The target is a SPOR domain-containing protein from Roseobacteraceae, possibly one domain of a longer chain.

Target sequence: MTPQKRIPLSLLGAATGLILASLATGAQAACYVEFKAKKDNPLQLFHEVVRIEGPCTQANARAQLQQRLARQGITLLKVMSVRDE

Starting nanobody, numbered sequentially along the chain: DVQLVESGGGLVQPGGSLRLSCAASGRTSSNSARGWFRQAPGKEREFVVAIFNGGGDDDAVSLEGRFTISRDNAKNTVYLQINSLRPEDTAVYYCASFPLNSPSNPGGGPGISYWGQGTLVTVSS

Folding the sequences together gives this model.
Amino acid sequence: MTPQKRIPLSLLGAATGLILASLATGAQAACYVEFKAKKDNPLQLFHEVVRIEGPCTQANARAQLQQRLARQGITLLKVMSVRDE
Amino acid sequence: DVQLVESGGGLVQPGGSLRLSCAASGRTSSNSARGWFRQAPGKEREFVVAIFNGGGDDDAVSLEGRFTISRDNAKNTVYLQINSLRPEDTAVYYCASFPLNSPSNPGGGPGISYWGQGTLVTVSS
């Protein structure tokens, strides 16, 4: 009767040390805002979807769009939706 | 081409109400808005109210809260409701159709594609 062999547990430890640099490569989420706006003299109306930067919230959308549109003489009327995609 | 036909004008008393209709015929675009302008005697034509066309939520832009706009897509008709009428509301009321623009390509022109022929509203006691 031959005795059973033992396998040292230390040989298993080296294989587990190779796990994966977890690769937090993400597609950047994009924030899209649907809005309505106007420009006077002559009257023009706008209904469009655009991308914004920073937090994808109603407050940021309104602030960023209001400033961006004002440079063109366009008054923001309403933020219809904000989508983080 | 689009034809716009206004109706519903007439003589009304101060404090009264009136509803104007603007029916459109011909090809219409979902990329347009419909609105109302008015011209009082001796004055320039001024904007009153407009509504976005399309299948989504409706928003209106108005001169003041006495003016409201609604639409019936099945009839391709918009309505102007004028409440608390005053003598200063006496004018010819015109329906207009105009395109929706993009801020990246704002168009730059007057923006009105079609005008109706007008309907007279007279507010007098």

All structures and binding outcomes here come from a prediction model, and none has been measured.

What does D59W do in the binder's CDR2? The variant is inferior by the score. It trades a small acidic side chain for a large aromatic one, but neither it nor the starting design has a reliable placement on the target, so contacts cannot explain the difference.

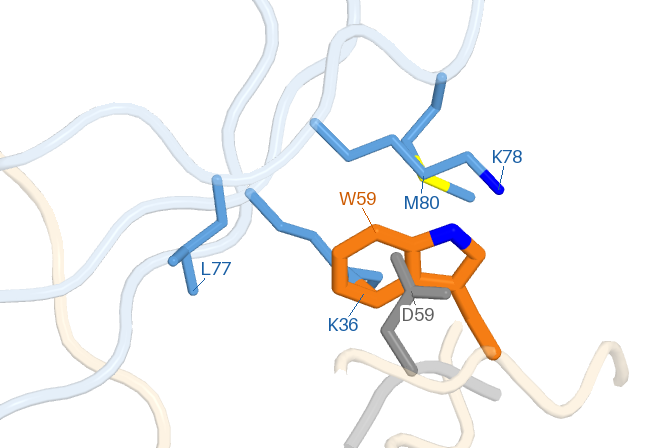
D59W near target Lys36, Leu77, Lys78 and Met80, with the old side chain gray, the new one orange and target residues blue. These views use one predicted model apiece and draw its polar contacts as dashes; a bond that most other predictions lack is treated as absent in the text.

How do F52I in CDR2 and G107E in CDR3 fare together? They come out behind in the prediction. The binder loses an aromatic ring and gains a charge in place of a flexible glycine. Its position remains uncertain, and neither substitution can be singled out.

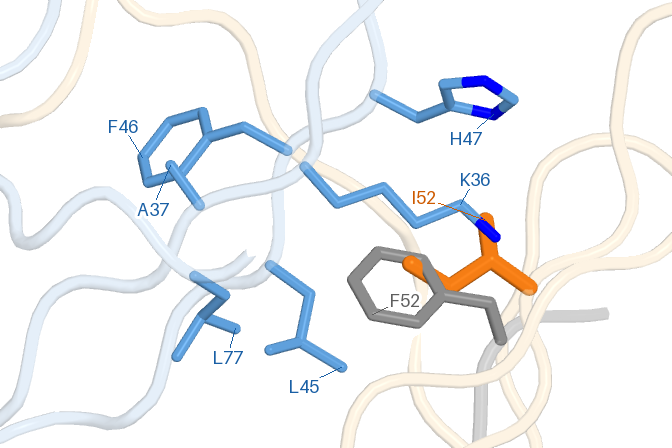
F52I with target Lys36, Leu45, His47 and Leu77.

What about A50K, in CDR2? The predicted effect is negative. A long, positive side chain replaces a methyl group, with no dependable contacts before or after to show why that matters.

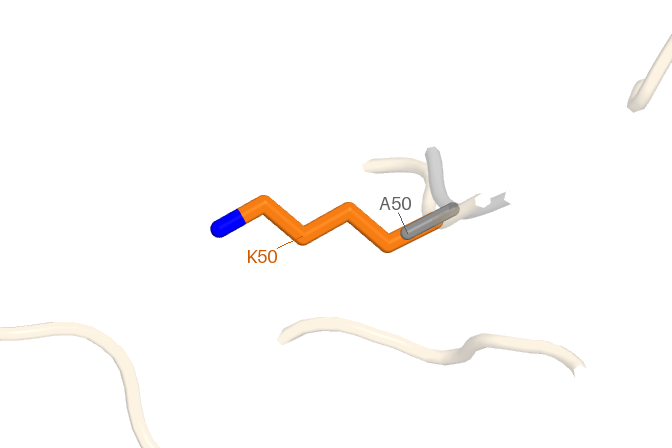
A50K, with the old binder laid onto the new pose and no target residue close enough to draw.

And A50Y at the same position? It too is inferior by the score, with the docking still unresolved. Since lysine and tyrosine are both much larger than alanine, there may be little room here.

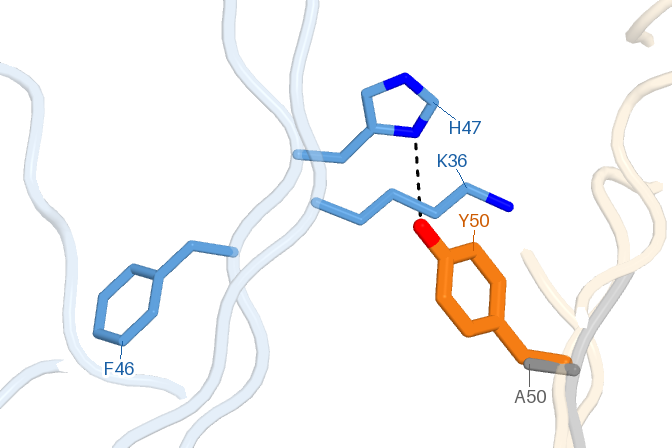
A50Y near target Lys36, Phe46 and His47, with the old binder laid onto the new pose.

What follows from D57N in CDR2? The prediction is about level with the start. Asparagine keeps the shape of aspartate without its charge, but with neither design firmly placed, this says little about what the position needs.

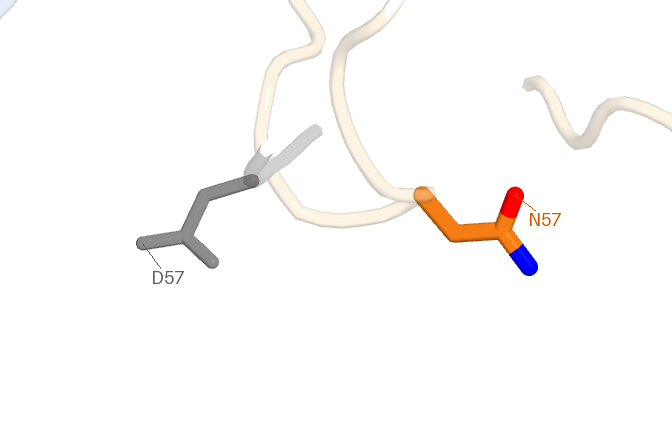
D57N, with the old binder laid onto the new pose and no target residue within drawing range.

How does CDR3 respond to L100S with N101M? The pair comes out behind in the prediction. One position becomes polar and its neighbor hydrophobic, and the model still offers no trustworthy contacts to interpret.

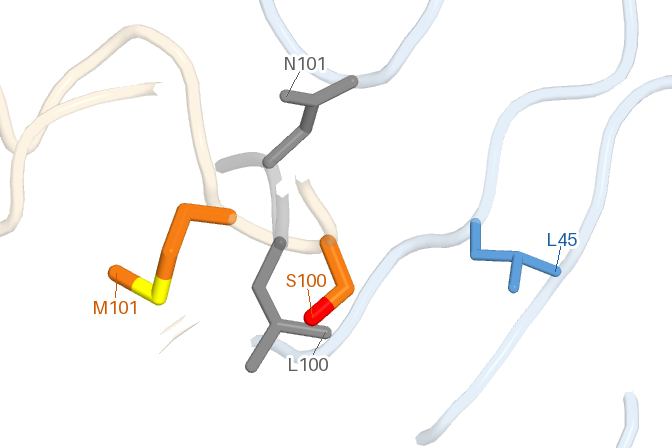
L100S and N101M beside target Leu45.

What happens with F52L in CDR2 and F98G in CDR3? The predicted effect is negative. The binder gives up two aromatic rings that could bury surface, though its placement is too uncertain to say whether either loss is responsible.

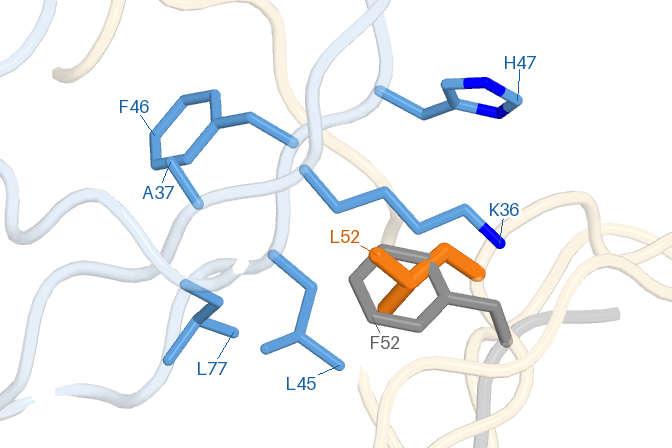
F52L with target Lys36, Leu45, Phe46, His47 and Leu77.

What does N101R do in CDR3? The modelled interface improves, and this variant becomes the working design. Where the asparagine version had no settled position, the binder now docks convincingly. Arg101 lies against target Gln44 and Phe46, and its backbone hydrogen-bonds to the backbone of target Leu45. All three belong to one strand. Asparagine could make the same backbone bond, so the advantage probably comes from arginine's long side chain, which can cover the neighboring residues and hold the loop against the strand.

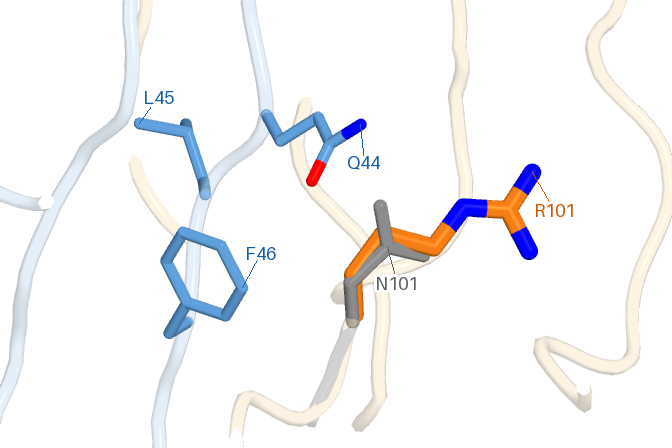
N101R alongside target Gln44, Leu45 and Phe46.

Building on Arg101, how do L100F and S102R fare on either side of it? The variant is far inferior by the score. In the working design, Leu100 rests on target Leu45 and Ser102 hydrogen-bonds to target Glu48. After the substitutions, the model can no longer place the binder reliably. Two bulkier side chains may crowd this stretch, but their effects cannot be separated.

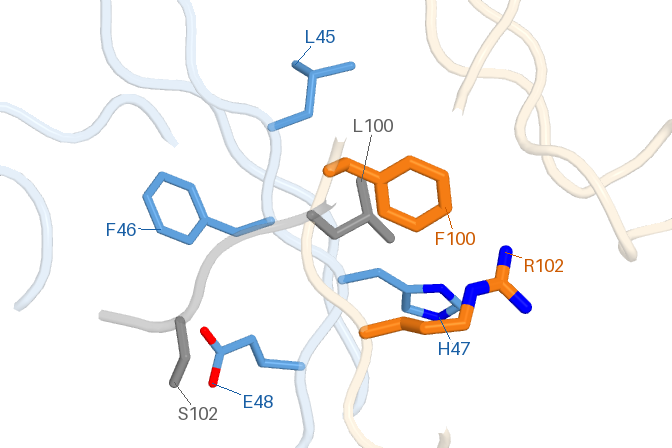
L100F and S102R with target Leu45, Phe46, His47 and Glu48.

What is the effect of D59N in CDR2? The modelled interface deteriorates. Asp59 sits against target Lys36 and forms salt bridges with both Lys36 and Lys78, whereas with asparagine the docking becomes uncertain. The two side chains are nearly the same size, which points to the negative charge as the useful feature. That also fits the earlier result with tryptophan.

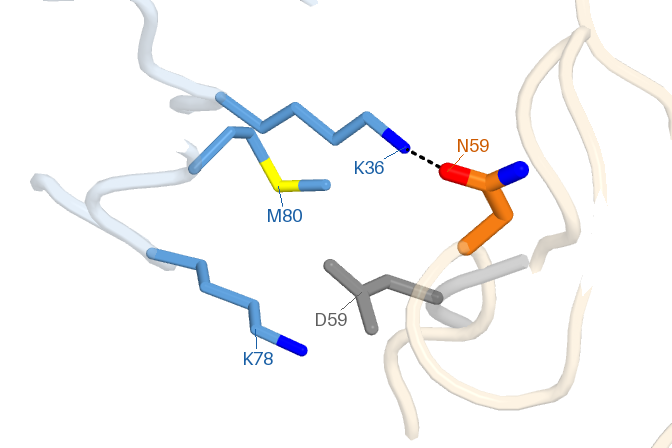
D59N near target Lys36, Lys78 and Met80.

What comes of replacing two CDR3 prolines through P103V and P110D? The variant comes out far ahead in the prediction and becomes the working design. Pro103 touched target Phe46, Leu69 and Ile74, with a backbone hydrogen bond to Gln72. Val103 keeps Phe46 and Leu69, adds contact with Glu48, and makes its backbone bond to Glu48 instead. Valine suits an extended backbone and has the amide hydrogen that proline lacks, which may help it fit along the target strand.

The gain comes despite two lost contacts, binder Val61 with target Leu77 and binder Ser104 with target Glu48. Position 110 has no consistent target contact in either form, but it could influence the loop's shape, so the credit belongs to the pair.

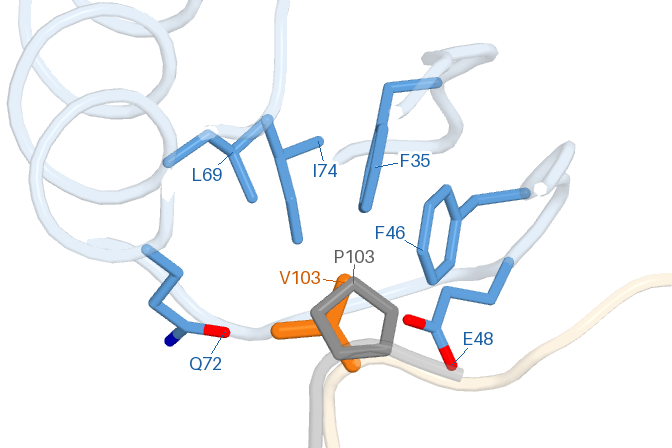
P103V among target Phe35, Phe46, Glu48, Leu69, Gln72 and Ile74.

What does L100G do to this working design? The predicted effect is strongly negative. Leu100 covers target Leu45, and with glycine there the binder has no dependable placement. Losing a hydrophobic contact and loosening the backbone next to Arg101 could both contribute.

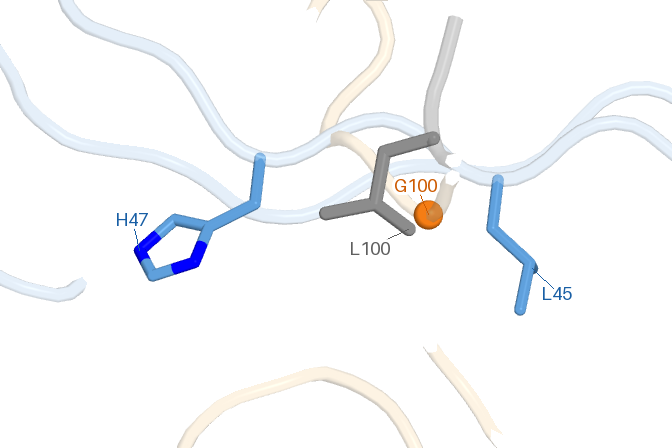
L100G near target Leu45 and His47, with the variant laid onto the earlier design's pose.

How does F52L behave on its own? The modelled interface deteriorates sharply. Phe52 in CDR2 spans target Lys36, Leu45, His47 and Leu77, while leucine reaches only Lys36 and Leu45. The binder shifts, and although its Ser104 regains the hydrogen bond to target Glu48, that does not compensate. A broad, flat ring seems to bridge these neighboring strands in a way that a smaller, branched side chain cannot.

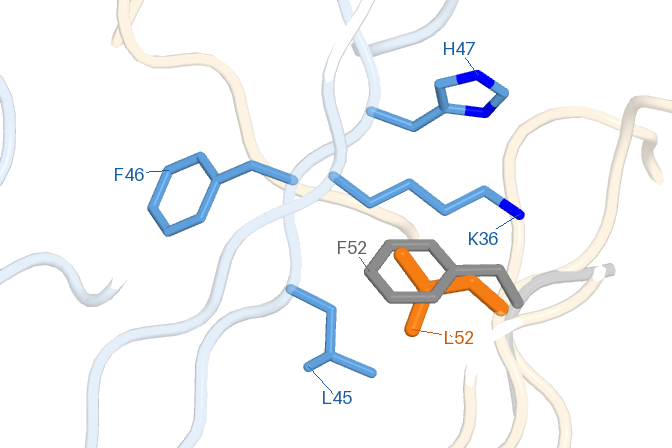
F52L with target Lys36, Leu45, Phe46 and His47, with the old binder laid onto the new pose.

What about G54A, further along CDR2? The score is essentially unchanged. Gly54 only grazes target Lys36, while Ala54 makes a backbone hydrogen bond to it, and binder Ser104 again bonds to target Glu48. These added contacts bring no clear predicted benefit, so glycine stays.

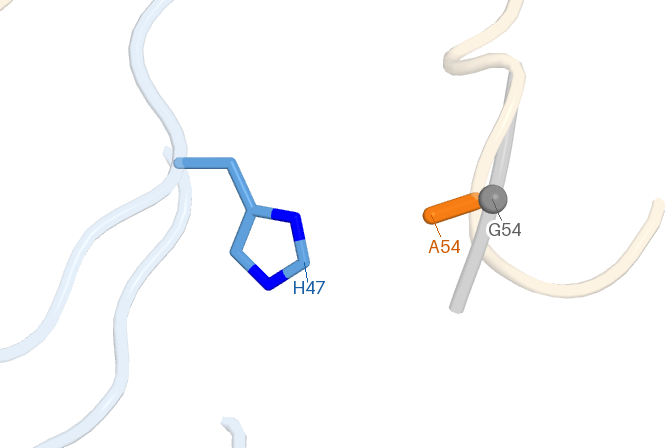
G54A beside target His47.

And G54S? This variant is superior by the score and becomes the working design. Like alanine, serine turns the glancing contact with target Lys36 into a backbone hydrogen bond. It also rests against target His47 and hydrogen-bonds to it. Since alanine makes no difference, the hydroxyl and its reach to His47 are the likely source of the gain.

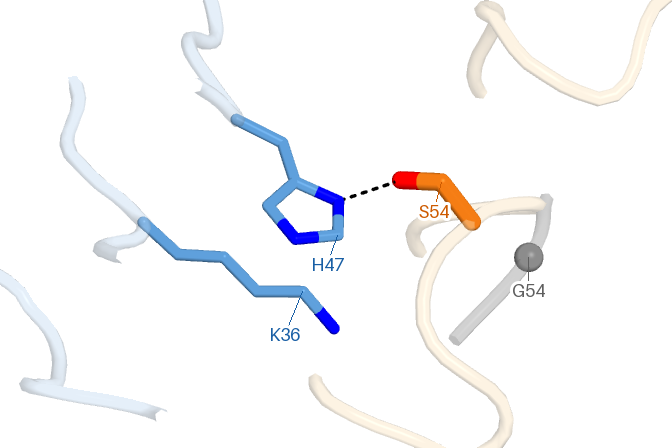
G54S with target Lys36 and His47.

With Ser54 in place, what do F52Y and S102D do together? They come out behind in the prediction. Tyr52 keeps target Lys36, Leu45 and His47, trades Leu77 for Phe46, and hydrogen-bonds to the backbone of Ala37 and Phe46. Asp102 replaces serine's hydrogen bond to target Glu48 with a negative charge close to that glutamate.

Elsewhere, binder Val103 gains a backbone bond to target Gln72 and binder Pro106 meets target Phe46, but Ser54 loses its bond to Lys36 and its close fit against His47. Charge repulsion and the disturbance of CDR2 are both plausible causes, and this variant cannot tell them apart.

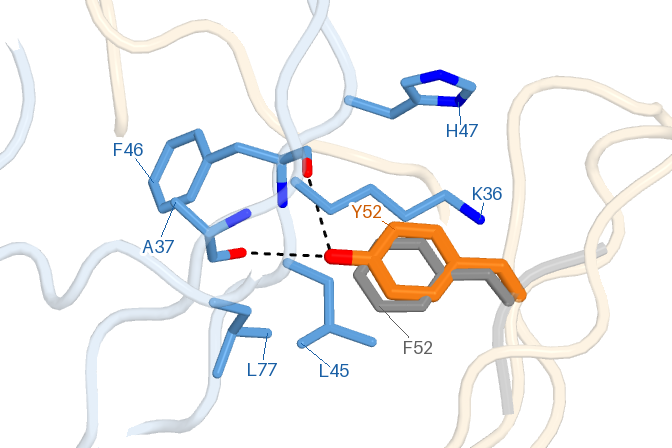
F52Y among target Lys36, Ala37, Leu45, Phe46, His47 and Leu77.

What does S102K do in CDR3? The predicted effect is about neutral, so serine stays. Lys102 lies against target Glu48 in place of serine's hydrogen bond, without forming a salt bridge. Binder Val103 again bonds to target Gln72, and binder Pro106 touches target Phe46. A long, positive side chain appears tolerable here, which casts some suspicion on L100F in the earlier pairing with S102R, though arginine was never tried alone.

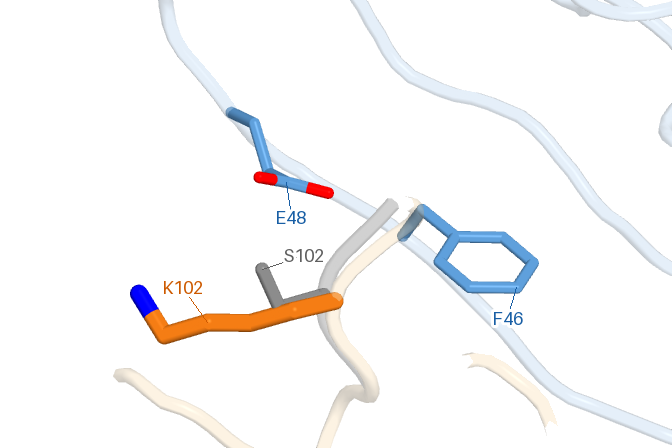
S102K next to target Phe46 and Glu48.

The best design overall carries G54S, N101R, P103V and P110D. It is far superior to the start by the score, and its interface is predicted with confidence.

Final sequence: DVQLVESGGGLVQPGGSLRLSCAASGRTSSNSARGWFRQAPGKEREFVVAIFNSGGDDDAVSLEGRFTISRDNAKNTVYLQINSLRPEDTAVYYCASFPLRSVSNPGGGDGISYWGQGTLVTVSS

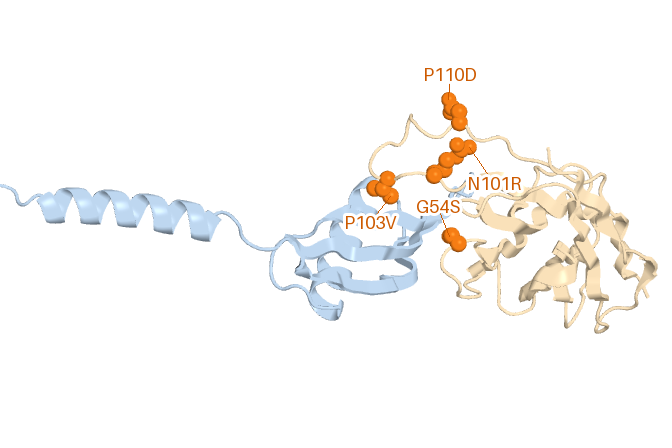
The final complex, with the target pale blue, the binder pale orange and the side chains that differ from the start as orange spheres.

For this target, the predictions favor a CDR3 that follows the strand from target Gln44 to Glu48. Leucine at binder position 100 covers target Leu45, and arginine at 101 lies across Gln44 and Phe46 while bonding backbone to backbone with Leu45. Position 102 faces Glu48 and accepts serine or lysine. Valine at 103, tested only together with Asp110, sits among target Phe35, Phe46, Glu48 and Leu69.

In CDR2, the predictions favor phenylalanine at 52 to span target Lys36, Leu45, His47 and Leu77, a small hydroxyl side chain at 54 for His47, and a negative charge at 59 for Lys36 and Lys78. Binder Asp57 adds another salt bridge to Lys78, though its value in the docked design is untested. Hydrophobic residues complete the modelled interface: binder Phe47 meets target Leu43, Phe98 meets Leu43 and Leu45, and Val61 meets Lys38 and Leu77.

The clearest things to avoid, by these predictions, are shrinking binder Phe52, stripping the side chain from Leu100 and neutralizing Asp59. On weaker evidence, they also argue against bulky residues at binder position 50 and an acidic residue at 102, next to target Glu48.